The target is an Imm50 family immunity protein from Comamonadaceae: MVEVAKNWLEILTDGSAAVKAIYGDLVPKLNNLEFHELIVHQDGPRVSLRFDLAEFPSQPPKKWLIAGANKVQISLMLVSVCDLKICGIKTDAKIDLNIERRGGCINAWGGCDGFDFSLQAEFLMLNSISAYRDDIM

The starting binder is a nanobody, numbered sequentially along its chain: QVQLQESGGGLVQSGGSLRLSCAASRNISNFKLTGWYRQAPGNQRELVASIVSKDLTIYVDSVKGRFTISRDIAENTVYLQMNSLNPEDTAVYYCKGTEYKRGKREHYWGKGTQVTVSS

Co-folded model of the target and the binder:
């Protein structure tokens, strides 16, 4: 019987506690993400994804409130990558990101019109979670 | 063909330390990933720690700050230093190595070494 994770926080090798400390019981959705960066590291091999979450936490850390932050940015890393495909390129991309684990295999894919990617990996980890103010909203 | 052999397990009191070793029959520099997994009775084998690149190691949350993975290329050995052990760390510990051949991952496992932590 193959174990299937319920959400992407369950897939994280580490870092889920940091996300839960910020969002409580809410698992932030990986839909309508403001996508910033895809980096391929041959050493590993690894792929980093950096984007803004669509949801801001209802009870954010005090330092984020004091700074007037209105955006939460995360960077995820997929580790021990194979079968990487990237098609297209786009500025100002809003993407849906899908991450599934079945057994020891993680499949990740995402994109929007004119840009998409897919890959397989063994591990998912949280590189960073931070907040900032974007006045262009 | 690669063989991995773990050693250094045993019985230790809560709060104690152990150092596990994993000797490889071939040059471990050929592995892209080297790591430690553990399996308690009735559970599935789970990751503990892995060296996943030259500059990156990963640890599961339950062992961060207590366990340290390292390797010695000259001795062809991977280590797991386990400090501040508690009964929940009781398991058979397995060494794993991963090679990439023609874009495919090949996994090699050791036979395991028992670690038992008494209260």
């Amino acid at each position: 019987m193959v174990e299937v994770a319920k959400n992407w926080l369950e897939i994280l090798t580490d870092g889920s506690a940091a996300v839960k400390a910020i969002y409580g019981d809410l698992v932030p959705k990986l839909n309508n993400l403001e996508f910033h960066e895809l980096i391929v590291h041959q050493d590993g091999p690894r792929v980093s994804l950096r984007f803004d979450l669509a949801e801001f936490p209802s009870q954010p850390p005090k330092k984020w409130l004091i700074a007037g932050a209105n955006k939460v940015q995360i960077s995820l890393m997929l580790v021990s990558v194979c079968d990487l495909k990237i098609c297209g390129i786009k500025t100002d991309a809003k993407i849906d990101l899908n991450i599934e684990r079945r057994g020891g295999c993680i499949n990740a894919w995402g994109g929007c019109d004119g840009f998409d990617f897919s890959l397989q990996a063994e591990f998912l980890m949280l590189n960073s979670i931070s907040a900032y103010r974007d006045d262009i909203m | 063909q690669v063989q991995l052999q773990e050693s250094g397990g045993g019985l230790v009191q809560s709060g104690g330390s152990l150092r596990l070793s994993c000797a490889a029959s071939r040059n471990i520099s050929n592995f892209k990933l080297t790591g430690w997994y553990r399996q308690a009775p009735g559970n599935q084998r789970e990751l503990v720690a892995s060296i996943v690149s030259k500059d990156l190691t990963i640890y599961v949350d339950s062992v961060k700050g207590r366990f340290t993975i390292s390797r010695d290329i000259a001795e062809n050995t991977v280590y797991l230093q386990m400090n501040s052990l508690n009964p929940e760390d009781t398991a058979v510990y397995y060494c794993k190595g991963t090679e990439y051949k023609r874009g495919k991952r090949e996994h090699y496992w050791g036979k395991g070494t028992q670690v038992t932590v008494s209260s």

All structures and binding outcomes described here are computed, not measured.

## Variant 1: L33T and R105F

Binder L33, in CDR1, rests against target S80 and F123, while R105, in CDR3, hydrogen-bonds to the backbone of target S80. Is L33T with R105F a good idea or a bad idea for binding?

Prediction: Good idea; computed affinity rises, and this becomes the parent sequence. The pose shifts, with T33 hydrogen-bonding to target E122 and F105 lying across target C82, C105, Q120, A121 and E122. Binder K32 and S50 also gain contacts, though K64 loses its salt bridge to target D14. Broader packing probably helps, but this variant cannot separate the two mutations.

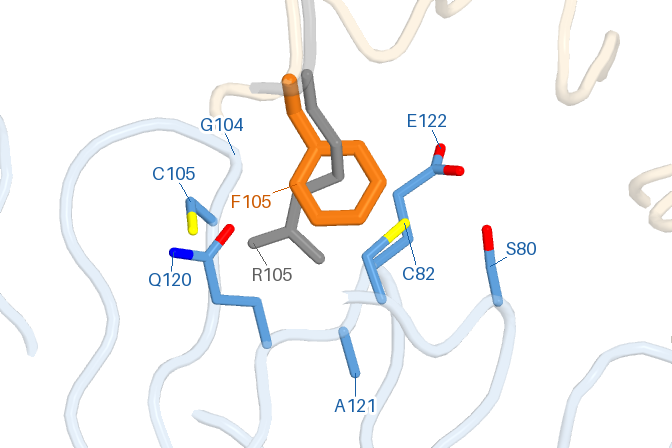
R105F near target S80, C82 and E122, with the old binder laid onto the new pose, the old side chain gray, the new one orange and target residues blue. Here and below, any dashes link polar atoms that lie close in one sampled model; the text follows the consensus of the predictions, so the two can differ.

## Variant 2: L56Y

Binder L56, in CDR2, now touches target R46. Does L56Y impair binding?

Prediction: No, it improves modelled binding, and Y56 joins the parent sequence. Tyrosine reaches target D43 and V79 as well as R46, and binder S53 gains a hydrogen bond to the backbone of target G44. The ring likely covers this patch more fully than leucine can.

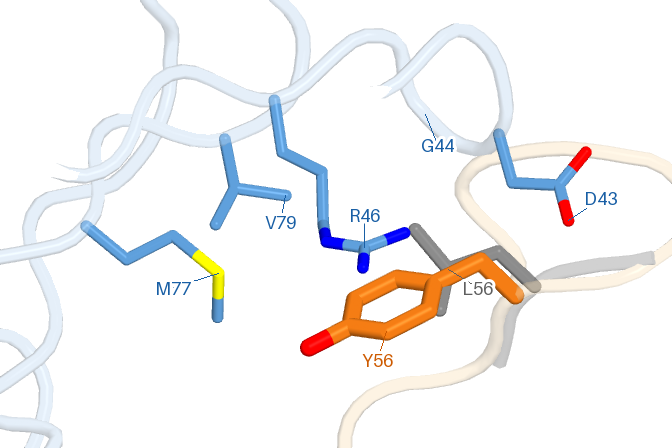
L56Y beside target D43, G44, R46 and V79.

## Variant 3: F105K

Binder F105 spans target C82, C105 and Q120 through E122. Could you advise whether F105K weakens or strengthens the binder's grip?

Prediction: It greatly weakens the predicted grip, so F105 stays. Lysine only grazes target S80 and E122, and binder K32 and T33 lose packing too. A positive charge near E122 is apparently no substitute for a broad nonpolar face.

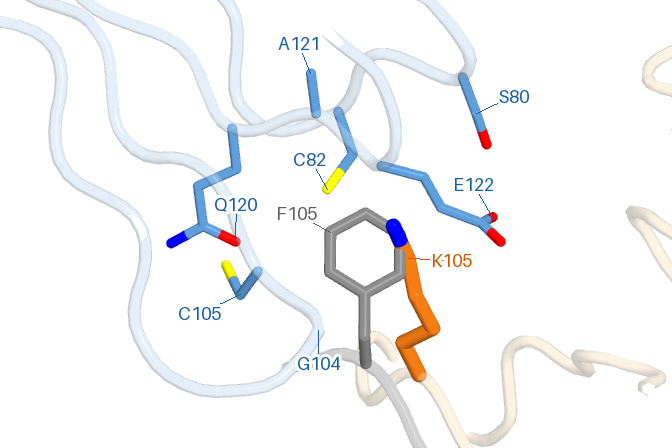
F105K among target S80, C82, C105 and E122.

## Variant 4: S50F and Y56E

In the binder's CDR2, S50 touches target F123, and Y56 covers target D43, R46 and V79. Do S50F and Y56E together make a better, worse or equivalent binder?

Prediction: A far worse binder is expected, and neither mutation is kept. F50 meets target V79, F123 and M125, but binder L47 loses its contact with F123. E56 forms a salt bridge with target R46 while sitting near the negative D43. Crowding, charge repulsion or loss of the tyrosine ring could each contribute.

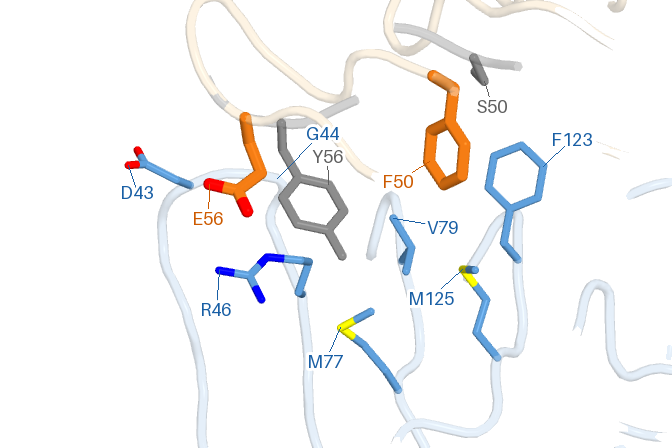
S50F and Y56E with target D43, R46, V79, F123 and M125.

## Variant 5: F105L

The ring of binder F105 covers the target patch around C82, A121 and E122. Is F105L a good idea or a bad one?

Prediction: Bad idea; computed affinity drops, and the parent sequence stands. Of that patch, leucine retains only E122, and binder K32 loses touch with target C82. Hydrophobicity alone seems insufficient here without the ring's reach and flat shape.

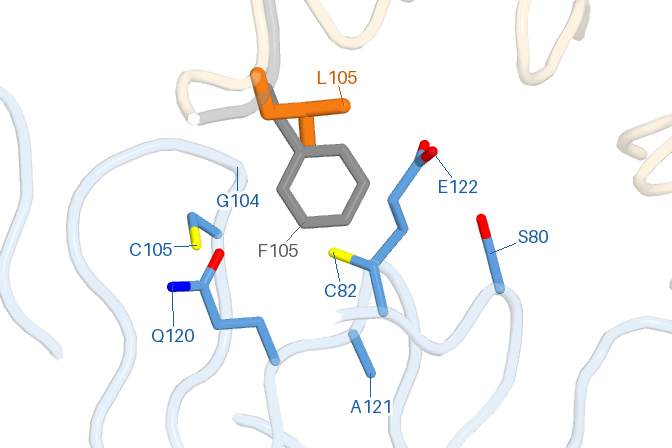
F105L facing target C82, C105, Q120, A121 and E122.

## Variant 6: Y56D

Binder Y56 lies against target D43, R46 and V79. Does Y56D impair binding?

Prediction: Yes, modelled binding is impaired, so Y56 remains. Aspartate makes a salt bridge to target R46 but gives up the ring's packing, and binder V52 and I58 also lose contacts. An ion pair must pay for displacing water, and here it probably cannot make up for the lost surface.

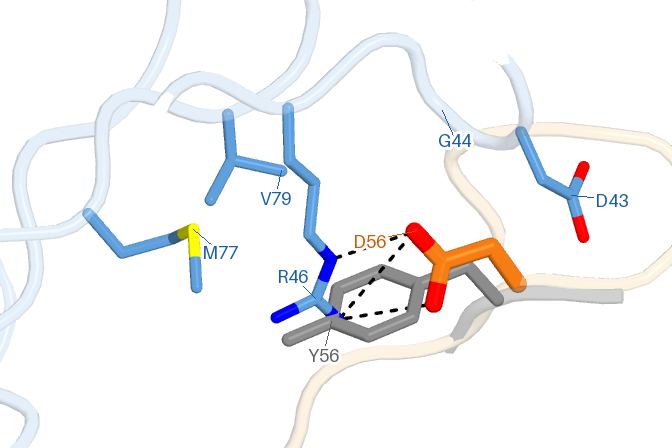
Y56D near target D43, R46 and V79.

## Variant 7: T98I

Binder T98, in CDR3, touches target E122 and hydrogen-bonds to it. Would you say T98I weakens or strengthens the grip?

Prediction: It sharply weakens the computed grip and is dropped. Isoleucine still touches E122 but has no hydroxyl to offer, and binder S53 loses its bond to target G44. The likely cost is a nonpolar group pressed against a carboxylate that has lost a hydrogen-bond partner.

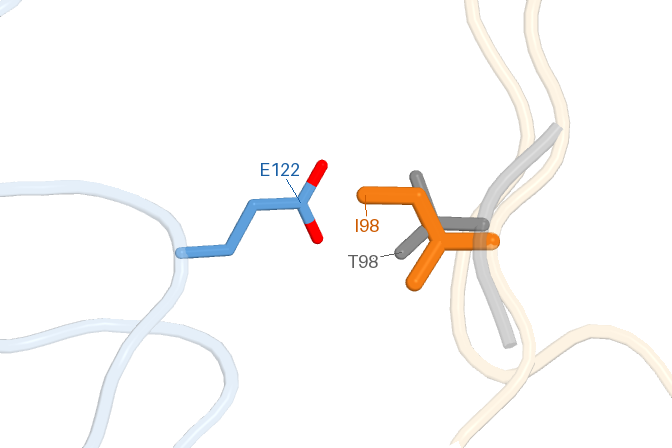
T98I beside target E122.

## Variant 8: Y100R

Binder Y100, in CDR3, rests on target C82 and hydrogen-bonds to target Q120. How does Y100R rate: better binder, worse binder or equivalent?

Prediction: Equivalent in the model, so the parent sequence keeps Y100. Arginine preserves both interactions and adds a salt bridge to target D83, while binder F105 loses contact with Q120. The gain and loss may cancel, or the new ion pair may simply be worth little.

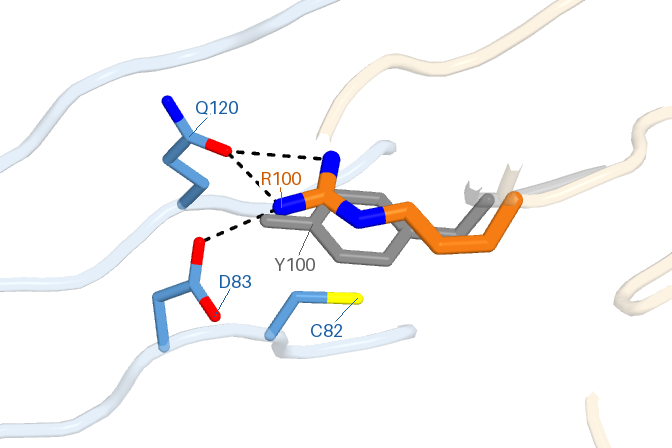
Y100R with target C82, D83 and Q120.

## Variant 9: G103S

The binder's G103, in CDR3, just brushes target Q120. G103S: good idea or bad idea?

Prediction: Neither, really. Predicted binding holds steady, and glycine stays. Serine also only skims Q120. Binder H107 gains a hydrogen bond to the backbone of the target's own G103, which appears to add little.

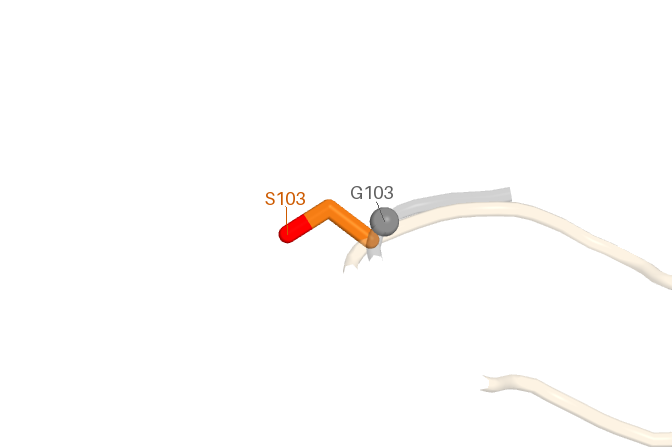
Binder mutation G103S, with no target residue close enough to draw.

## Variant 10: G103Y

Binder G103 has only that glancing contact with target Q120. Does G103Y impair binding?

Prediction: No; computed binding is left intact, and the parent sequence is unchanged. Even this large ring scarcely reaches Q120. Together with the serine result, this suggests a tolerant position at the rim of the interface.

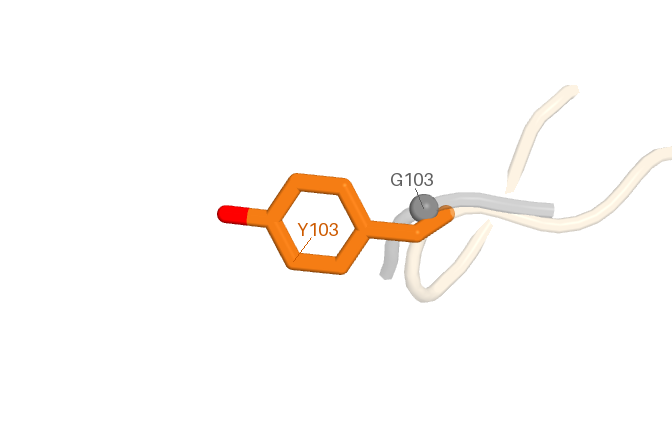
Binder mutation G103Y, with no target residue in drawing range.

## Variant 11: T98K

Binder T98 sits against target E122, hydrogen-bonded to it. Could you tell me whether T98K weakens or strengthens the grip?

Prediction: It weakens the modelled grip severely, so T98 is retained. Lysine forms a salt bridge with E122, but the pose shifts. Binder T33 loses its hydrogen bond to E122, and K32 comes away from target S80 and C82. The site probably needs a side chain that is short as well as polar.

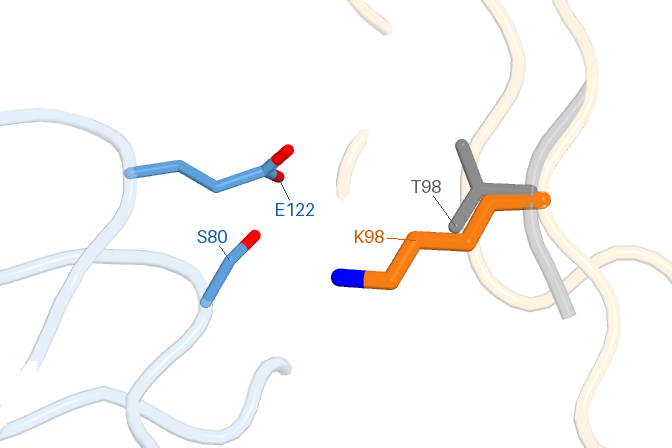
T98K near target S80 and E122, with the old binder laid onto the new pose.

## Variant 12: H107F

Binder H107, in CDR3, leans on target G104. Does H107F give a better, worse or equivalent binder?

Prediction: A better binder is expected, and F107 enters the parent sequence. Phenylalanine keeps the G104 contact and adds one with target E122. Its slightly larger, less polar ring plausibly fills the space better and sheds water more easily.

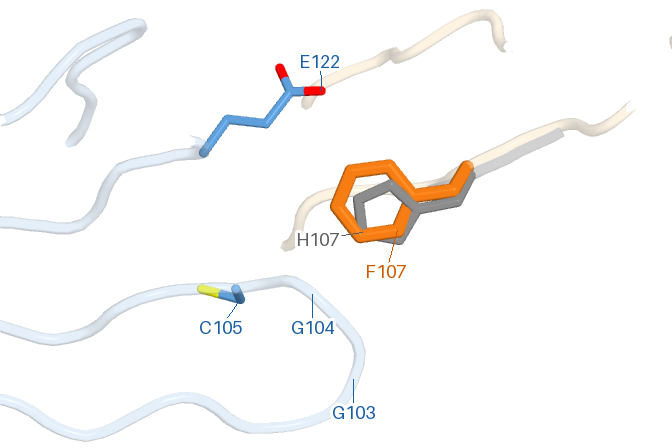
H107F beside target G103, G104, C105 and E122.

## Variant 13: D55H

Binder D55, in CDR2, sits close to target D43, which is also negatively charged. Is D55H a good or bad idea for binding?

Prediction: Neither; computed affinity is about level, and D55 stays. Histidine removes the like-charge pairing but hardly touches D43. Binder S53 gains a hydrogen bond to D43 as Y56 loses contact with it. The repulsion may be mild to begin with, or these changes may offset each other.

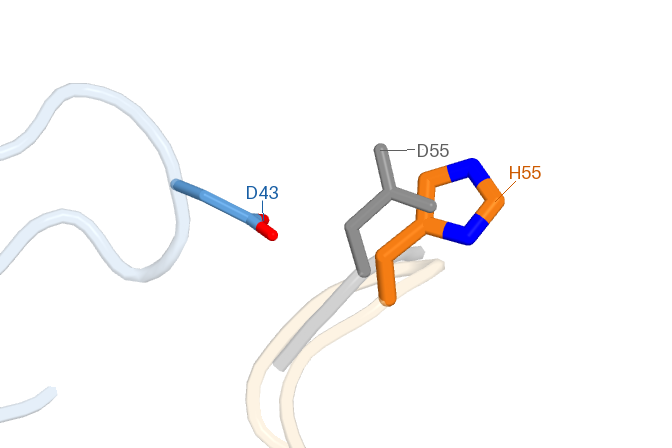
D55H next to target D43.

## Variant 14: N30S

Binder N30, in CDR1, makes no lasting contact with the target. Does N30S impair binding?

Prediction: No; predicted binding is essentially the same, and the mutation is not carried forward. Serine finds no consistent partner either, presumably because this position lies outside the binding surface.

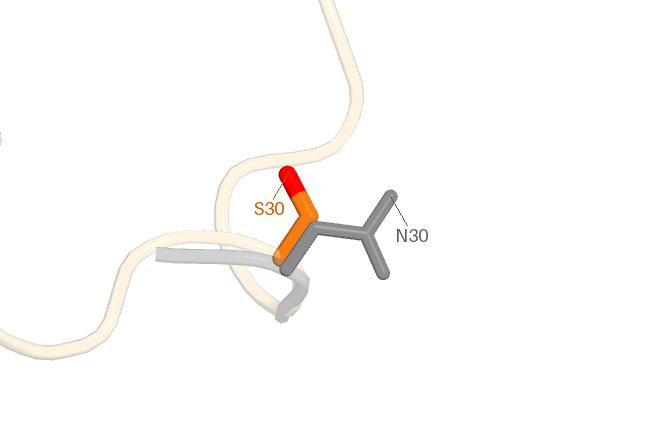
N30S, with no target residue near enough to show.

## Variant 15: Y56F

Binder Y56 contacts target D43, R46 and V79. Could you advise whether Y56F loosens or tightens the grip?

Prediction: Neither; the modelled grip is essentially unchanged, and tyrosine stays. Phenylalanine holds on to target R46 and V79 and trades D43 for M77. Since leucine and aspartate both fare worse than tyrosine, the ring seems to matter more than its hydroxyl.

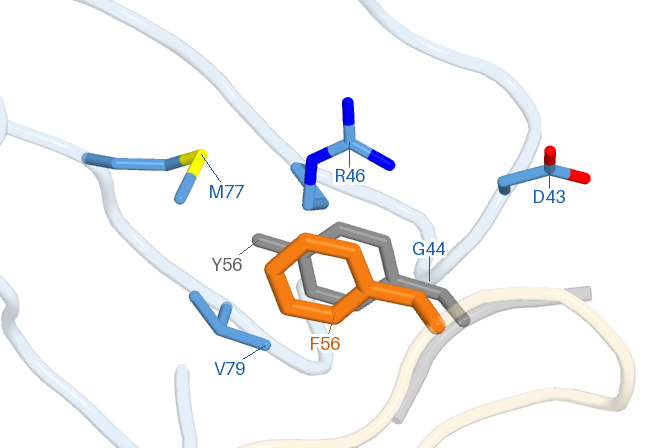
Y56F among target D43, R46, M77 and V79.

## Variant 16: T98P and F107E

Binder T98 hydrogen-bonds to target E122, and F107 lies against target G104 and E122. How do T98P and F107E rate together: better, worse or equivalent?

Prediction: Far worse in computed binding, so both are discarded. P98 makes only faint contact with E122, as does E107 with G104. Proline lacks the hydroxyl and restricts the backbone, while glutamate replaces a ring with negative charge in the neighbourhood of E122. Either or both could be responsible.

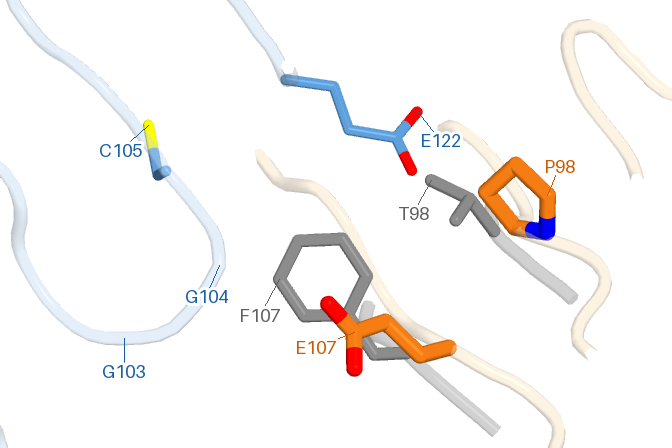
T98P and F107E with target G103, G104, C105 and E122.

## Variant 17: S29T

Binder S29, in CDR1, has no stable partner on the target. S29T: good idea or bad idea?

Prediction: Neither, really. Expected binding holds steady, and S29 remains. Threonine also makes no persistent contact. Binder I58 loses its packing against target V79 and M125, a change that the contacts at position 29 do not explain.

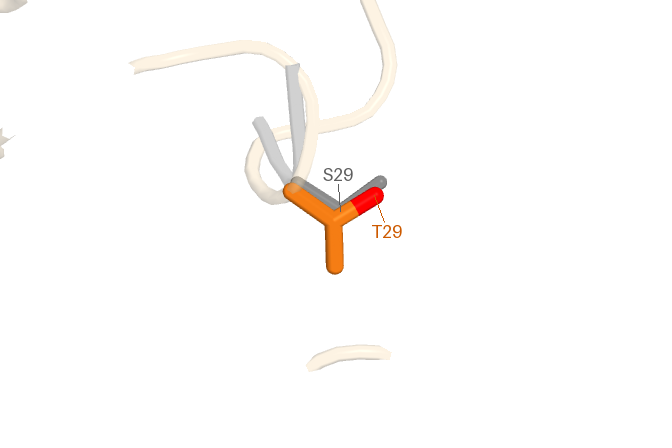
S29T, with no target residue close enough to appear.

## What does this target want from a binder?

The best design carries L33T, L56Y, R105F and H107F, and is predicted to bind far better than the starting nanobody.

Its sequence is: QVQLQESGGGLVQSGGSLRLSCAASRNISNFKTTGWYRQAPGNQRELVASIVSKDYTIYVDSVKGRFTISRDIAENTVYLQMNSLNPEDTAVYYCKGTEYKRGKFEFYWGKGTQVTVSS

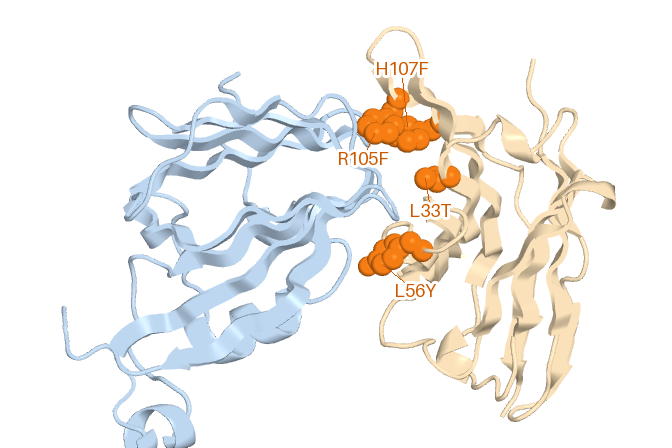
The whole final complex, with the target pale blue, the binder pale orange and side chains that differ from the start as orange spheres.

The predictions favor an interface built around target E122. Binder T33 and T98 hydrogen-bond to it, K96 supplies a salt bridge, and phenylalanines at 105 and 107 pack against it and the adjoining surface. Position 98 appears to need a short hydrogen-bonding side chain, and 105 a broad aromatic one. The contribution of T33 is never tested alone.

A second patch, around target R46 and V79, favors tyrosine or phenylalanine at binder position 56, while binder L47, S50 and I58 cover target F123. Binder positions 29, 30, 55, 100 and 103 tolerate the mutations tried without a clear gain.

The predictions argue against replacing the ring at 105 with leucine or lysine, placing an acid at 56, or putting a larger side chain at 98. Above all, they disfavor gaining a salt bridge at the expense of aromatic packing or a well-placed hydrogen bond.